# Swapping residues in a minibinder against a DinB family protein

The target is a DinB family protein from Bacteroidota.

Target sequence: MNNHEKWMQVISQVSEQVEELFGTADDLSLNIKPAPDRWSVAQVLEHLILINESYIPVIRTVRNGQWKPGWLGSRPFMTRFWYRTIYSSIHPDNRKKNKTRPIWEPSASSIEPGIVNRFLQQQEDFKRWITEAQDLVEQNVIIHSPAGKFITYTVGGAIDIMTQHELRHLIQAKETWQEVQSQS

Starting binder sequence: MRRSRARELAEELIELVEQLKENGLMPAELSAMFNDVFQRKVDGDDKVGISIEELEEMVREFKKMLR

Modelled complex:
């Protein structure tokens, strides 16, 4: 199975499980936080939307020639370093995570109604974005993280990170849901 | 010990990053990001999944930049 098929399979799997688990849940239940310092299911889904959408302007600036990596950021050892550092930090088995970058912080207040449908629509947009980026994947084009212009990896590495991050947060969302349901 | 070797390499990388910054070869913002990652490795934070071999490669590459 090639990387494109793997990425599409992960996105589809996450979408199917989100729809199955949360698609008929009422918005009030999705907004219940299991503790004051932990996200609700709705906040987890919004966080994923924010991350995935943050790459859109990054790709645009690269295609328009408005950004390119510096010499160091383009070195294979540097793109491998950032990829491995980030990939390992977001791996589903790495459960210790309490903060995110400010640009990806979900709203502290209740998330507006319809978050599941927004997420599912964003997943379709994400698949389309990956399909449209295949030329960049094949050419090993280097981009920066939305969170910092010195953090660099290939487009393929970014998609690996994004899809792995969805798997991690799906697990978190399931656990949050179980806790919230058991508290009632 | 594996923790001791990784710690030694991370400490060396912090020094190399400082030298690169002082010689105008690395932006201050980037050097701060590296220091955060490598200091976590020095402190024994195993969330950073960088192998000893990768740390050794980084030492070699940063030393080449200083030449």
């Amino acid at each position: 199975m090639n990387n494109h098929e793997k990425w599409m399979q992960v996105i589809s799997q996450v979408s199917e499980q989100v729809e199955e688990l949360f698609g008929t849940a009422d918005d009030l239940s999705l907004n219940i936080k299991p503790a004051p310092d932990r996200w609700s299911v709705a906040q987890v889904l919004e966080h994923l939307i924010l991350i995935n959408e943050s790459y859109i302007p990054v790709i645009r600036t690269v295609r328009n020639g408005q950004w390119k990596p510096g010499w160091l950021g383009s070195r294979p050892f540097m793109t491998r370093f950032w990829y491995r550092t980030i990939y390992s930090s977001i791996h589903p088995d790495n459960r210790k995570k309490n903060k995110t970058r400010p640009i990806w912080e979900p709203s502290a207040s209740s998330i507006e109604p319809g978050i599941v449908n927004r997420f599912l629509q964003q997943q379709e947009d994400f698949k389309r974005w990956i399909t449209e980026a295949q030329d960049l994947v094949e050419q090993n084009v280097i981009i920066h993280s939305p969170a910092g212009k010195f953090i660099t990896y290939t487009v393929g590495g970014a998609i690996d990170i994004m899809t792995q991050h969805e798997l991690r947060h799906l697990i978190q969302a399931k656990e949050t849901w179980q806790e919230v349901q058991s508290q009632s | 010990m594996r923790r001791s070797r990784a710690r030694e390499l991370a400490e060396e990388l912090i020094e190399l990053v400082e030298q690169l910054k002082e010689n105008g070869l690395m932006p201050a913002e980037l050097s701060a990001m590296f220091n955060d990652v490598f200091q976590r490795k020095v402190d024994g934070d195993d969330k950073v999944g960088i192998s000893i071999e990768e740390l050794e490669e980084m030492v070699r590459e940063f030393k080449k930049m200083l030449r």

All structures and outcomes here are model predictions, and none has been checked by experiment.

## Step 1: Val48Ile

Once the Val48Ile variant is adopted, the binder is predicted to hold the target more tightly. In a binder loop, Val48 only grazes the target's Ser88. Isoleucine keeps the branched shape and adds a carbon, reaching Thr85 as well. These contacts are faint, but the extra reach may cover a little more surface. Ile48 joins the baseline, the best design so far, on which each next swap is made.

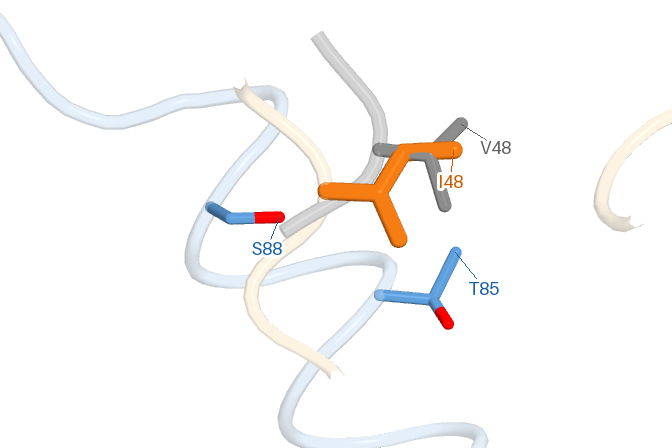
Val48Ile beside the target's Thr85 and Ser88, with the old side chain gray, the new one orange and target residues blue. Each close-up shows one of several predicted models, with close polar atoms joined by dashes; the description keeps to bonds found in a majority of the models.

## Step 2: Phe38Tyr + Glu54Ile

Phe38Tyr + Glu54Ile in the binder weakens predicted binding. Phe38, in helix 2, rests against the target's Phe81, whereas tyrosine finds no lasting contact. In helix 3, Ile54 touches the target's Phe81 and Arg84 but cannot form the salt bridge that Glu54 makes with Arg84.

Elsewhere, the binder's Val37 leaves Phe81 and Thr85, and its Lys47 loses a backbone hydrogen bond to Ser88. New contacts from Leu30 to the target's Leu72 and from Phe62 to its Met78 apparently do not compensate. Either swap could be responsible, and neither is kept.

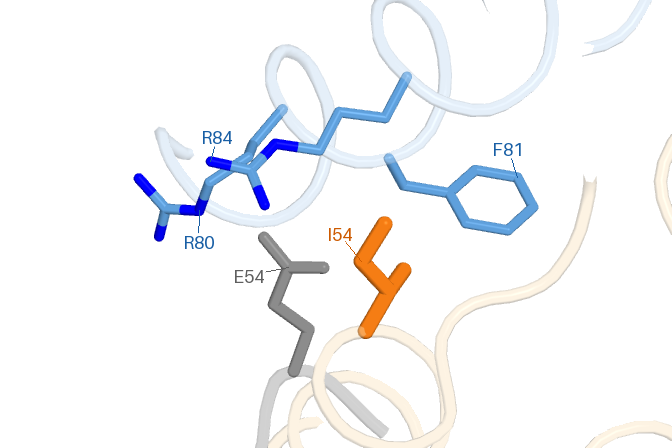
Glu54Ile with the target's Arg80, Phe81 and Arg84.

## Step 3: Met58Ala

The modelled grip of the Met58Ala variant loosens sharply. Met58 extends from helix 3 to the target's Phe77 and Phe81, and a flexible, nonpolar chain is well suited to fitting against such rings. With alanine, the binder has no reliable placement on the target. Since this swap is made alone, it suggests that the interface depends on filling that space. The baseline keeps methionine.

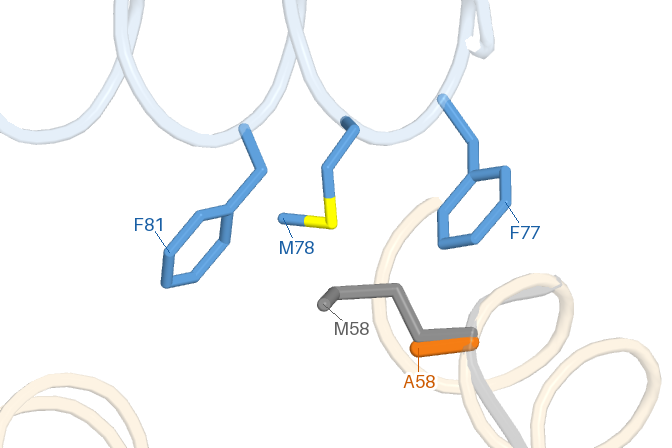
Met58Ala, overlaid on the earlier pose, with the target's Phe77, Met78 and Phe81.

## Step 4: Pro27Val

Trying Pro27Val brings a steep drop in predicted binding. Pro27 lies in the loop before helix 2, against the target's Phe150, and the valine variant cannot be positioned with confidence. Valine is nonpolar and similar in size, so those properties seem insufficient. Proline's ring may matter both for stacking on the aromatic face and for restraining the backbone. Pro27 stays.

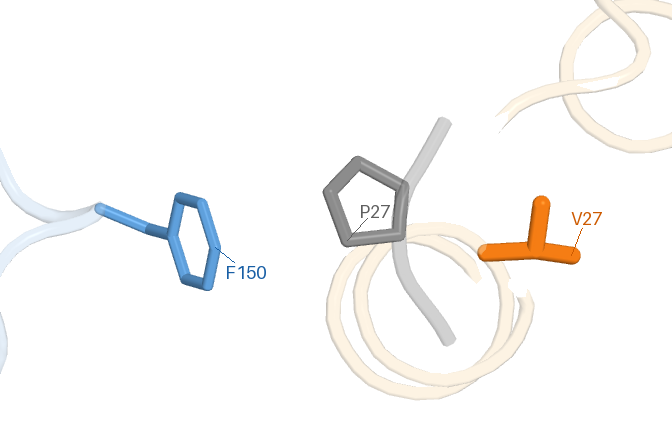
Pro27Val, overlaid on the earlier pose, with the target's Phe150.

## Step 5: Glu29Met + Phe34Asp

With Glu29Met + Phe34Asp in place, the binder is expected to bind far more loosely. Both positions belong to helix 2: Glu29 leans on the target's Phe150, and Phe34 on its Met78 and Phe81. The variant yields no trustworthy pose. Aspartate is the likelier culprit, because burying a charge against nonpolar groups is costly, but the pair does not isolate it. Both swaps are dropped.

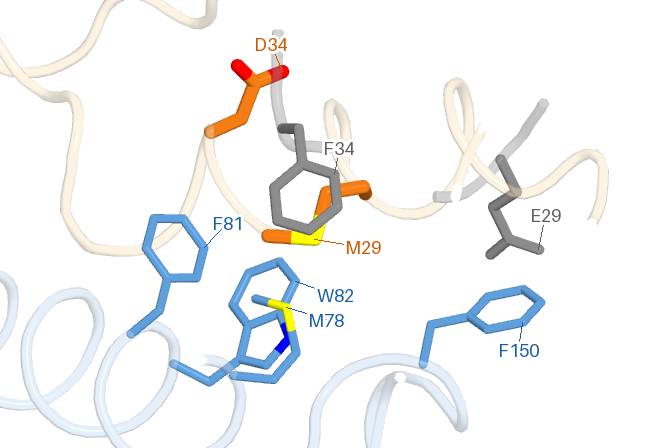
Glu29Met + Phe34Asp, overlaid on the earlier pose, with the target's Met78, Phe81, Trp82 and Phe150.

## Step 6: Lys47His + Glu57Tyr

Lys47His + Glu57Tyr in the binder greatly weakens computed binding. The loop residue Lys47 hydrogen-bonds through the backbone to the target's Ser88, while His47 lies against Asn94 instead. In helix 3, Tyr57 preserves Glu57's contact with the target's Phe77 but gives up its salt bridge to Arg80. The binder's Met33 also parts from the target's Trp82. The lost polar links plausibly contribute, though their shares are unknown. The baseline is unchanged.

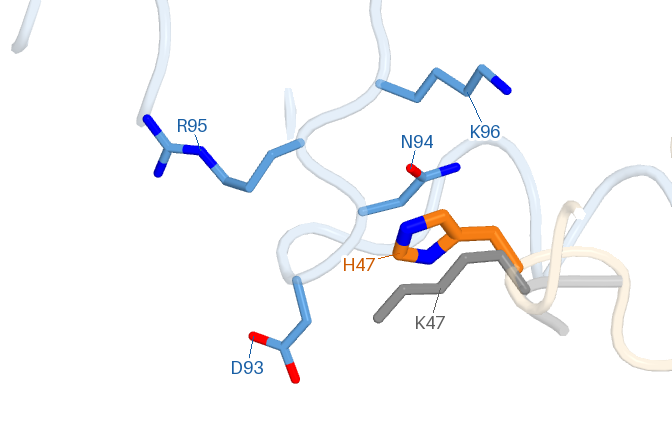
Lys47His with the target's Asp93, Asn94, Arg95 and Lys96.

## Step 7: Met33Leu + Gly49Lys

The predicted grip of the Met33Leu + Gly49Lys variant tightens. In helix 2, Leu33 meets the same target residues as methionine, Trp82 and Ile151, with a less flexible side chain. In the loop, Lys49 retains glycine's backbone hydrogen bond to the target's Ser88 and now also nestles against that residue.

The binder's Phe34 additionally reaches Trp82, and Ile48 settles onto Thr85. The gain may come from a closer fit overall, and neither swap can claim it alone. Both enter the baseline.

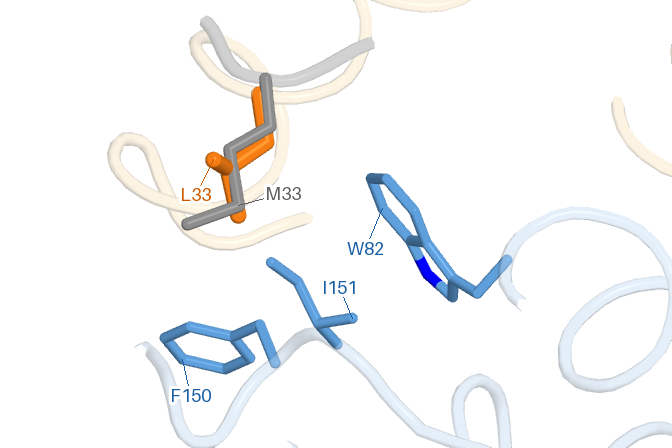
Met33Leu with the target's Trp82, Phe150 and Ile151.

## Step 8: Leu33Gln + Phe34Gln

When Leu33Gln + Phe34Gln is tried, binding falls heavily, per the model. Together, the original side chains cover the target's Met78, Phe81, Trp82 and Ile151. With glutamines there, no dependable pose emerges. Glutamine is uncharged, but its amide needs hydrogen-bond partners that this greasy patch probably cannot supply in place of water. The baseline keeps Leu33 and Phe34.

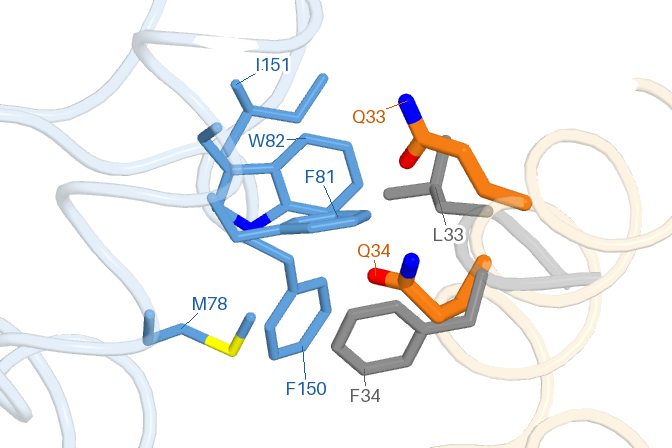
Leu33Gln + Phe34Gln, overlaid on the earlier pose, with the target's Met78, Phe81, Trp82, Phe150 and Ile151.

## Step 9: Glu29Lys + Glu54Arg

Once it carries Glu29Lys + Glu54Arg, the binder is predicted to bind more loosely. Glu29's contact with the target's Phe150 and Glu54's salt bridge to Arg84 both vanish. The binder adopts another pose, in which neither new side chain has a stable partner. Arg54 would bring a positive charge up to Arg84, so repulsion is a reasonable explanation, although Lys29 may contribute. Both glutamates stay.

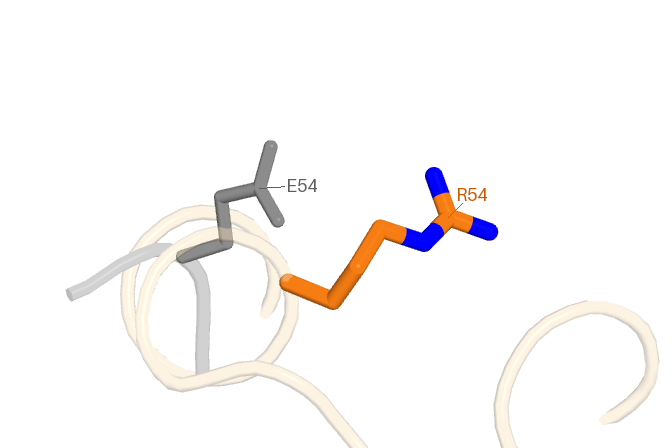
Glu54Arg, with the old binder overlaid on the new pose and no target residue near enough to draw.

## Step 10: Val37Tyr + Lys47His

Val37Tyr + Lys47His in the binder reduces expected binding. Val37, in helix 2, touches the target's Phe81 and Thr85, but the larger tyrosine keeps only Thr85, perhaps because its ring fits the space poorly. Lys47, which in this baseline lies against the target's Asn94, gives way to a histidine against Lys96. The neighboring Ile48 loses Thr85. His47 has now appeared in two weaker variants, but never alone, so its role is uncertain. The pair is discarded.

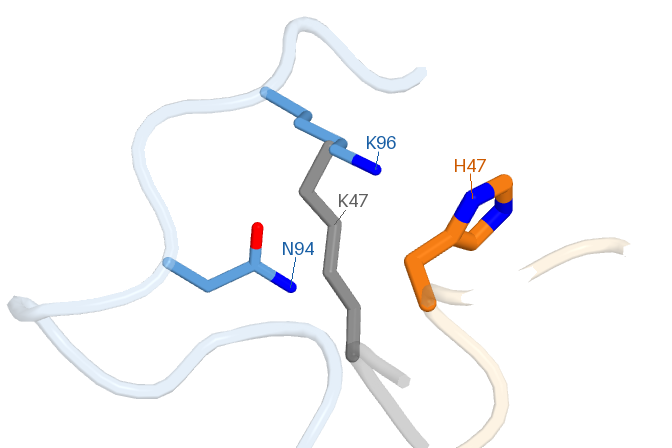
Lys47His with the target's Asn94 and Lys96.

## Step 11: Glu57Ser + Glu61Arg

The computed grip of the Glu57Ser + Glu61Arg variant loosens drastically. Both glutamates lie along helix 3 against the target's Phe77, and Glu57 also pairs with Arg80. Neither replacement holds a contact, and the pose changes. Serine is short and uncharged, while arginine adds positive charge facing a target helix that carries Arg80 and Arg84. As in step 6, losing the acid at 57 accompanies a large decline, again with a second swap present. The baseline stands.

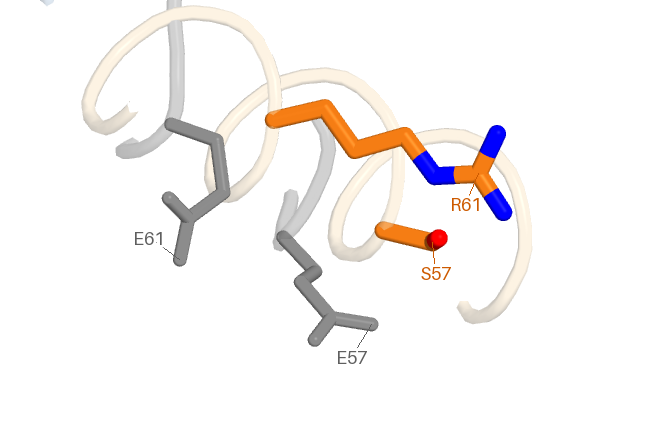
Glu57Ser + Glu61Arg, with the old binder overlaid on the new pose and no target residue near enough to draw.

## Step 12: Glu29Phe + Phe38Gln

Trying Glu29Phe + Phe38Gln sends predicted binding far down. The binder sits differently, with position 29 moving from the target's Phe150 to Phe77, Met78 and Phe81, and position 38 losing its hold on Phe81. Removing one aromatic ring and adding another elsewhere may draw a different part of the binder onto the nonpolar patch. New contacts for one residue need not mean a better interface, and neither swap is retained.

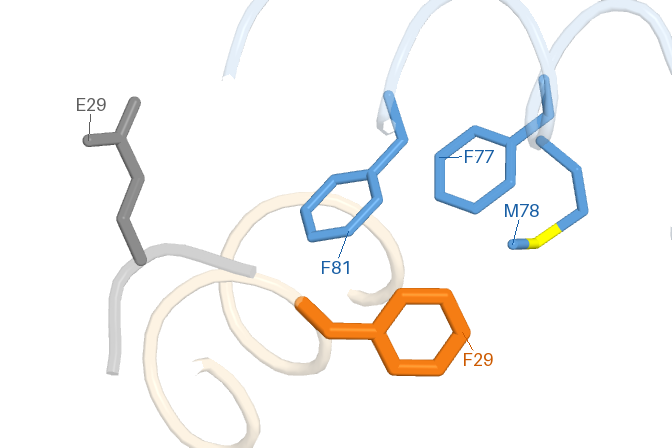
Glu29Phe, with the old binder overlaid on the new pose, beside the target's Phe77, Met78 and Phe81.

## Step 13: Phe34Leu + Lys47Ser

With Phe34Leu + Lys47Ser adopted, the binder is modelled as binding more tightly. Leu34 keeps phenylalanine's target partners, Met78, Phe81 and Trp82. Set beside the aspartate and glutamine variants, this suggests that position 34 needs nonpolar bulk but can do without a ring.

Ser47 trades lysine's contact with the target's Asn94 for a restored backbone hydrogen bond to Ser88. The binder's Asp45 gains a salt bridge to the target's Lys96, perhaps helped by removing a nearby positive charge, and Leu30 picks up the target's Leu72. The credit cannot be divided, and both swaps join the baseline.

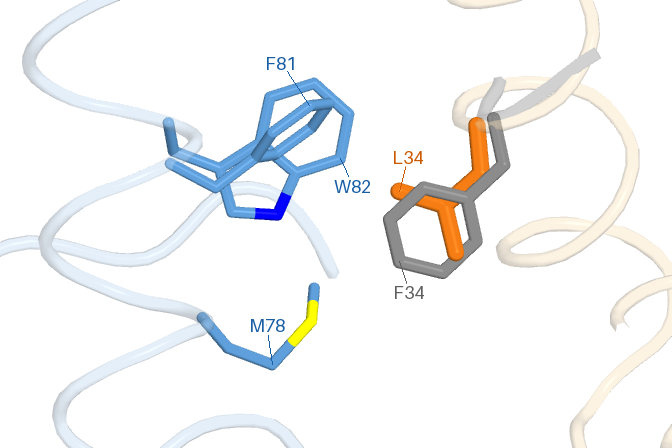
Phe34Leu with the target's Met78, Phe81 and Trp82.

## Step 14: Pro27Leu + Phe62Trp

Pro27Leu + Phe62Trp in the binder lowers predicted affinity. The pose rearranges: position 27 leaves the target's Phe150 and only brushes Phe81 and Thr85, while position 62, in helix 3, abandons Phe77 and Met78 for Phe150. The result fits the importance of proline suggested by step 4, though tryptophan may also be too bulky for the original site. The baseline keeps Pro27 and Phe62.

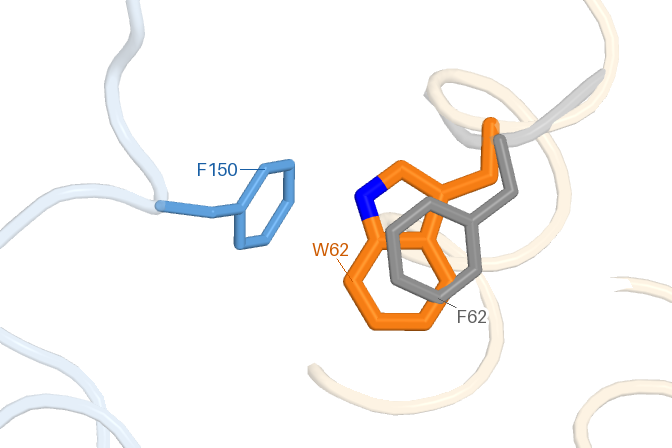
Phe62Trp, with the old binder overlaid on the new pose, beside the target's Phe150.

## Step 15: Phe38Val + Ile48Leu

The expected grip of the Phe38Val + Ile48Leu variant loosens. Val38 loses the target's Phe81, as tyrosine and glutamine did, suggesting that phenylalanine's combination of reach and nonpolar character matters. Leu48 merely skims the target's Thr85 and Ser89, where isoleucine sits firmly on Thr85.

The binder's Val37 exchanges Thr85 for Trp82. Ser47 shifts its backbone hydrogen bond from Ser88 to Asn94 and touches Lys96. Either swap could drive this reshuffling, and both are left out.

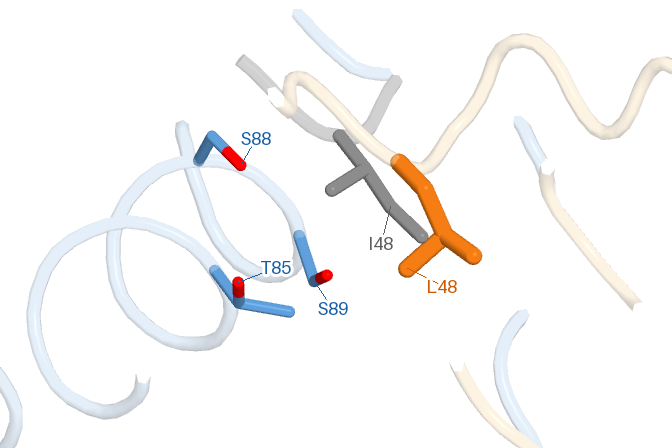
Ile48Leu with the target's Thr85, Ser88 and Ser89.

## The final design

The best design overall is the baseline from step 13, carrying Met33Leu + Phe34Leu + Lys47Ser + Val48Ile + Gly49Lys. It is predicted to bind far better than the starting design, with a confidently modelled interface.

Final binder sequence: MRRSRARELAEELIELVEQLKENGLMPAELSALLNDVFQRKVDGDDSIKISIEELEEMVREFKKMLR

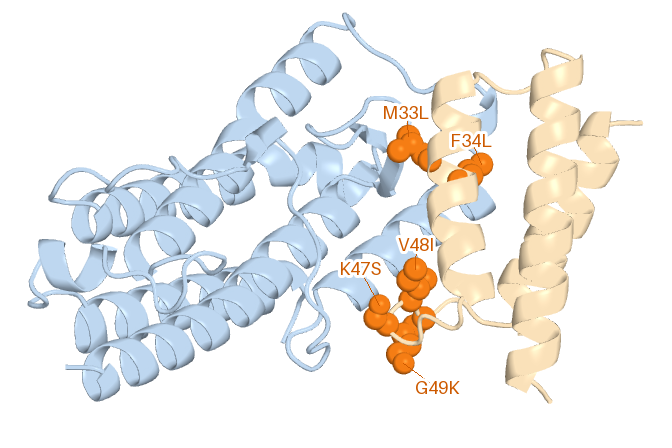
The whole final complex, with the target pale blue, the binder pale orange and side chains that differ from the start as orange spheres.

## What this target wants from a binder

The predictions favor nonpolar cover over the target's Phe77, Met78, Phe81 and Trp82. The binder supplies it with leucines at 33 and 34, a compact valine at 37, phenylalanines at 38 and 62, and a long methionine at 58. Pro27 and Leu30 meet the target's Phe150, while Ile50 and Met65, never varied, touch Phe81 and Trp71/Leu72 respectively. Single swaps support Met58, Pro27 and Ile48 directly; the other preferences rest on paired swaps.

Around this core, the predictions favor acids facing the target's basic residues: Glu54 with Arg84, Glu57 with Arg80 and Asp45 with Lys96. In the binder loop, they favor Ile48 against the target's Thr85, flanked by Ser47 and Lys49 making backbone hydrogen bonds to Ser88.

They argue against shrinking Met58, replacing Pro27, putting polar groups at 33 and 34, or removing or reversing the acidic charges on helix 3. Larger aromatic side chains at 29, 37 and 62 also appear only in variants predicted to be weaker.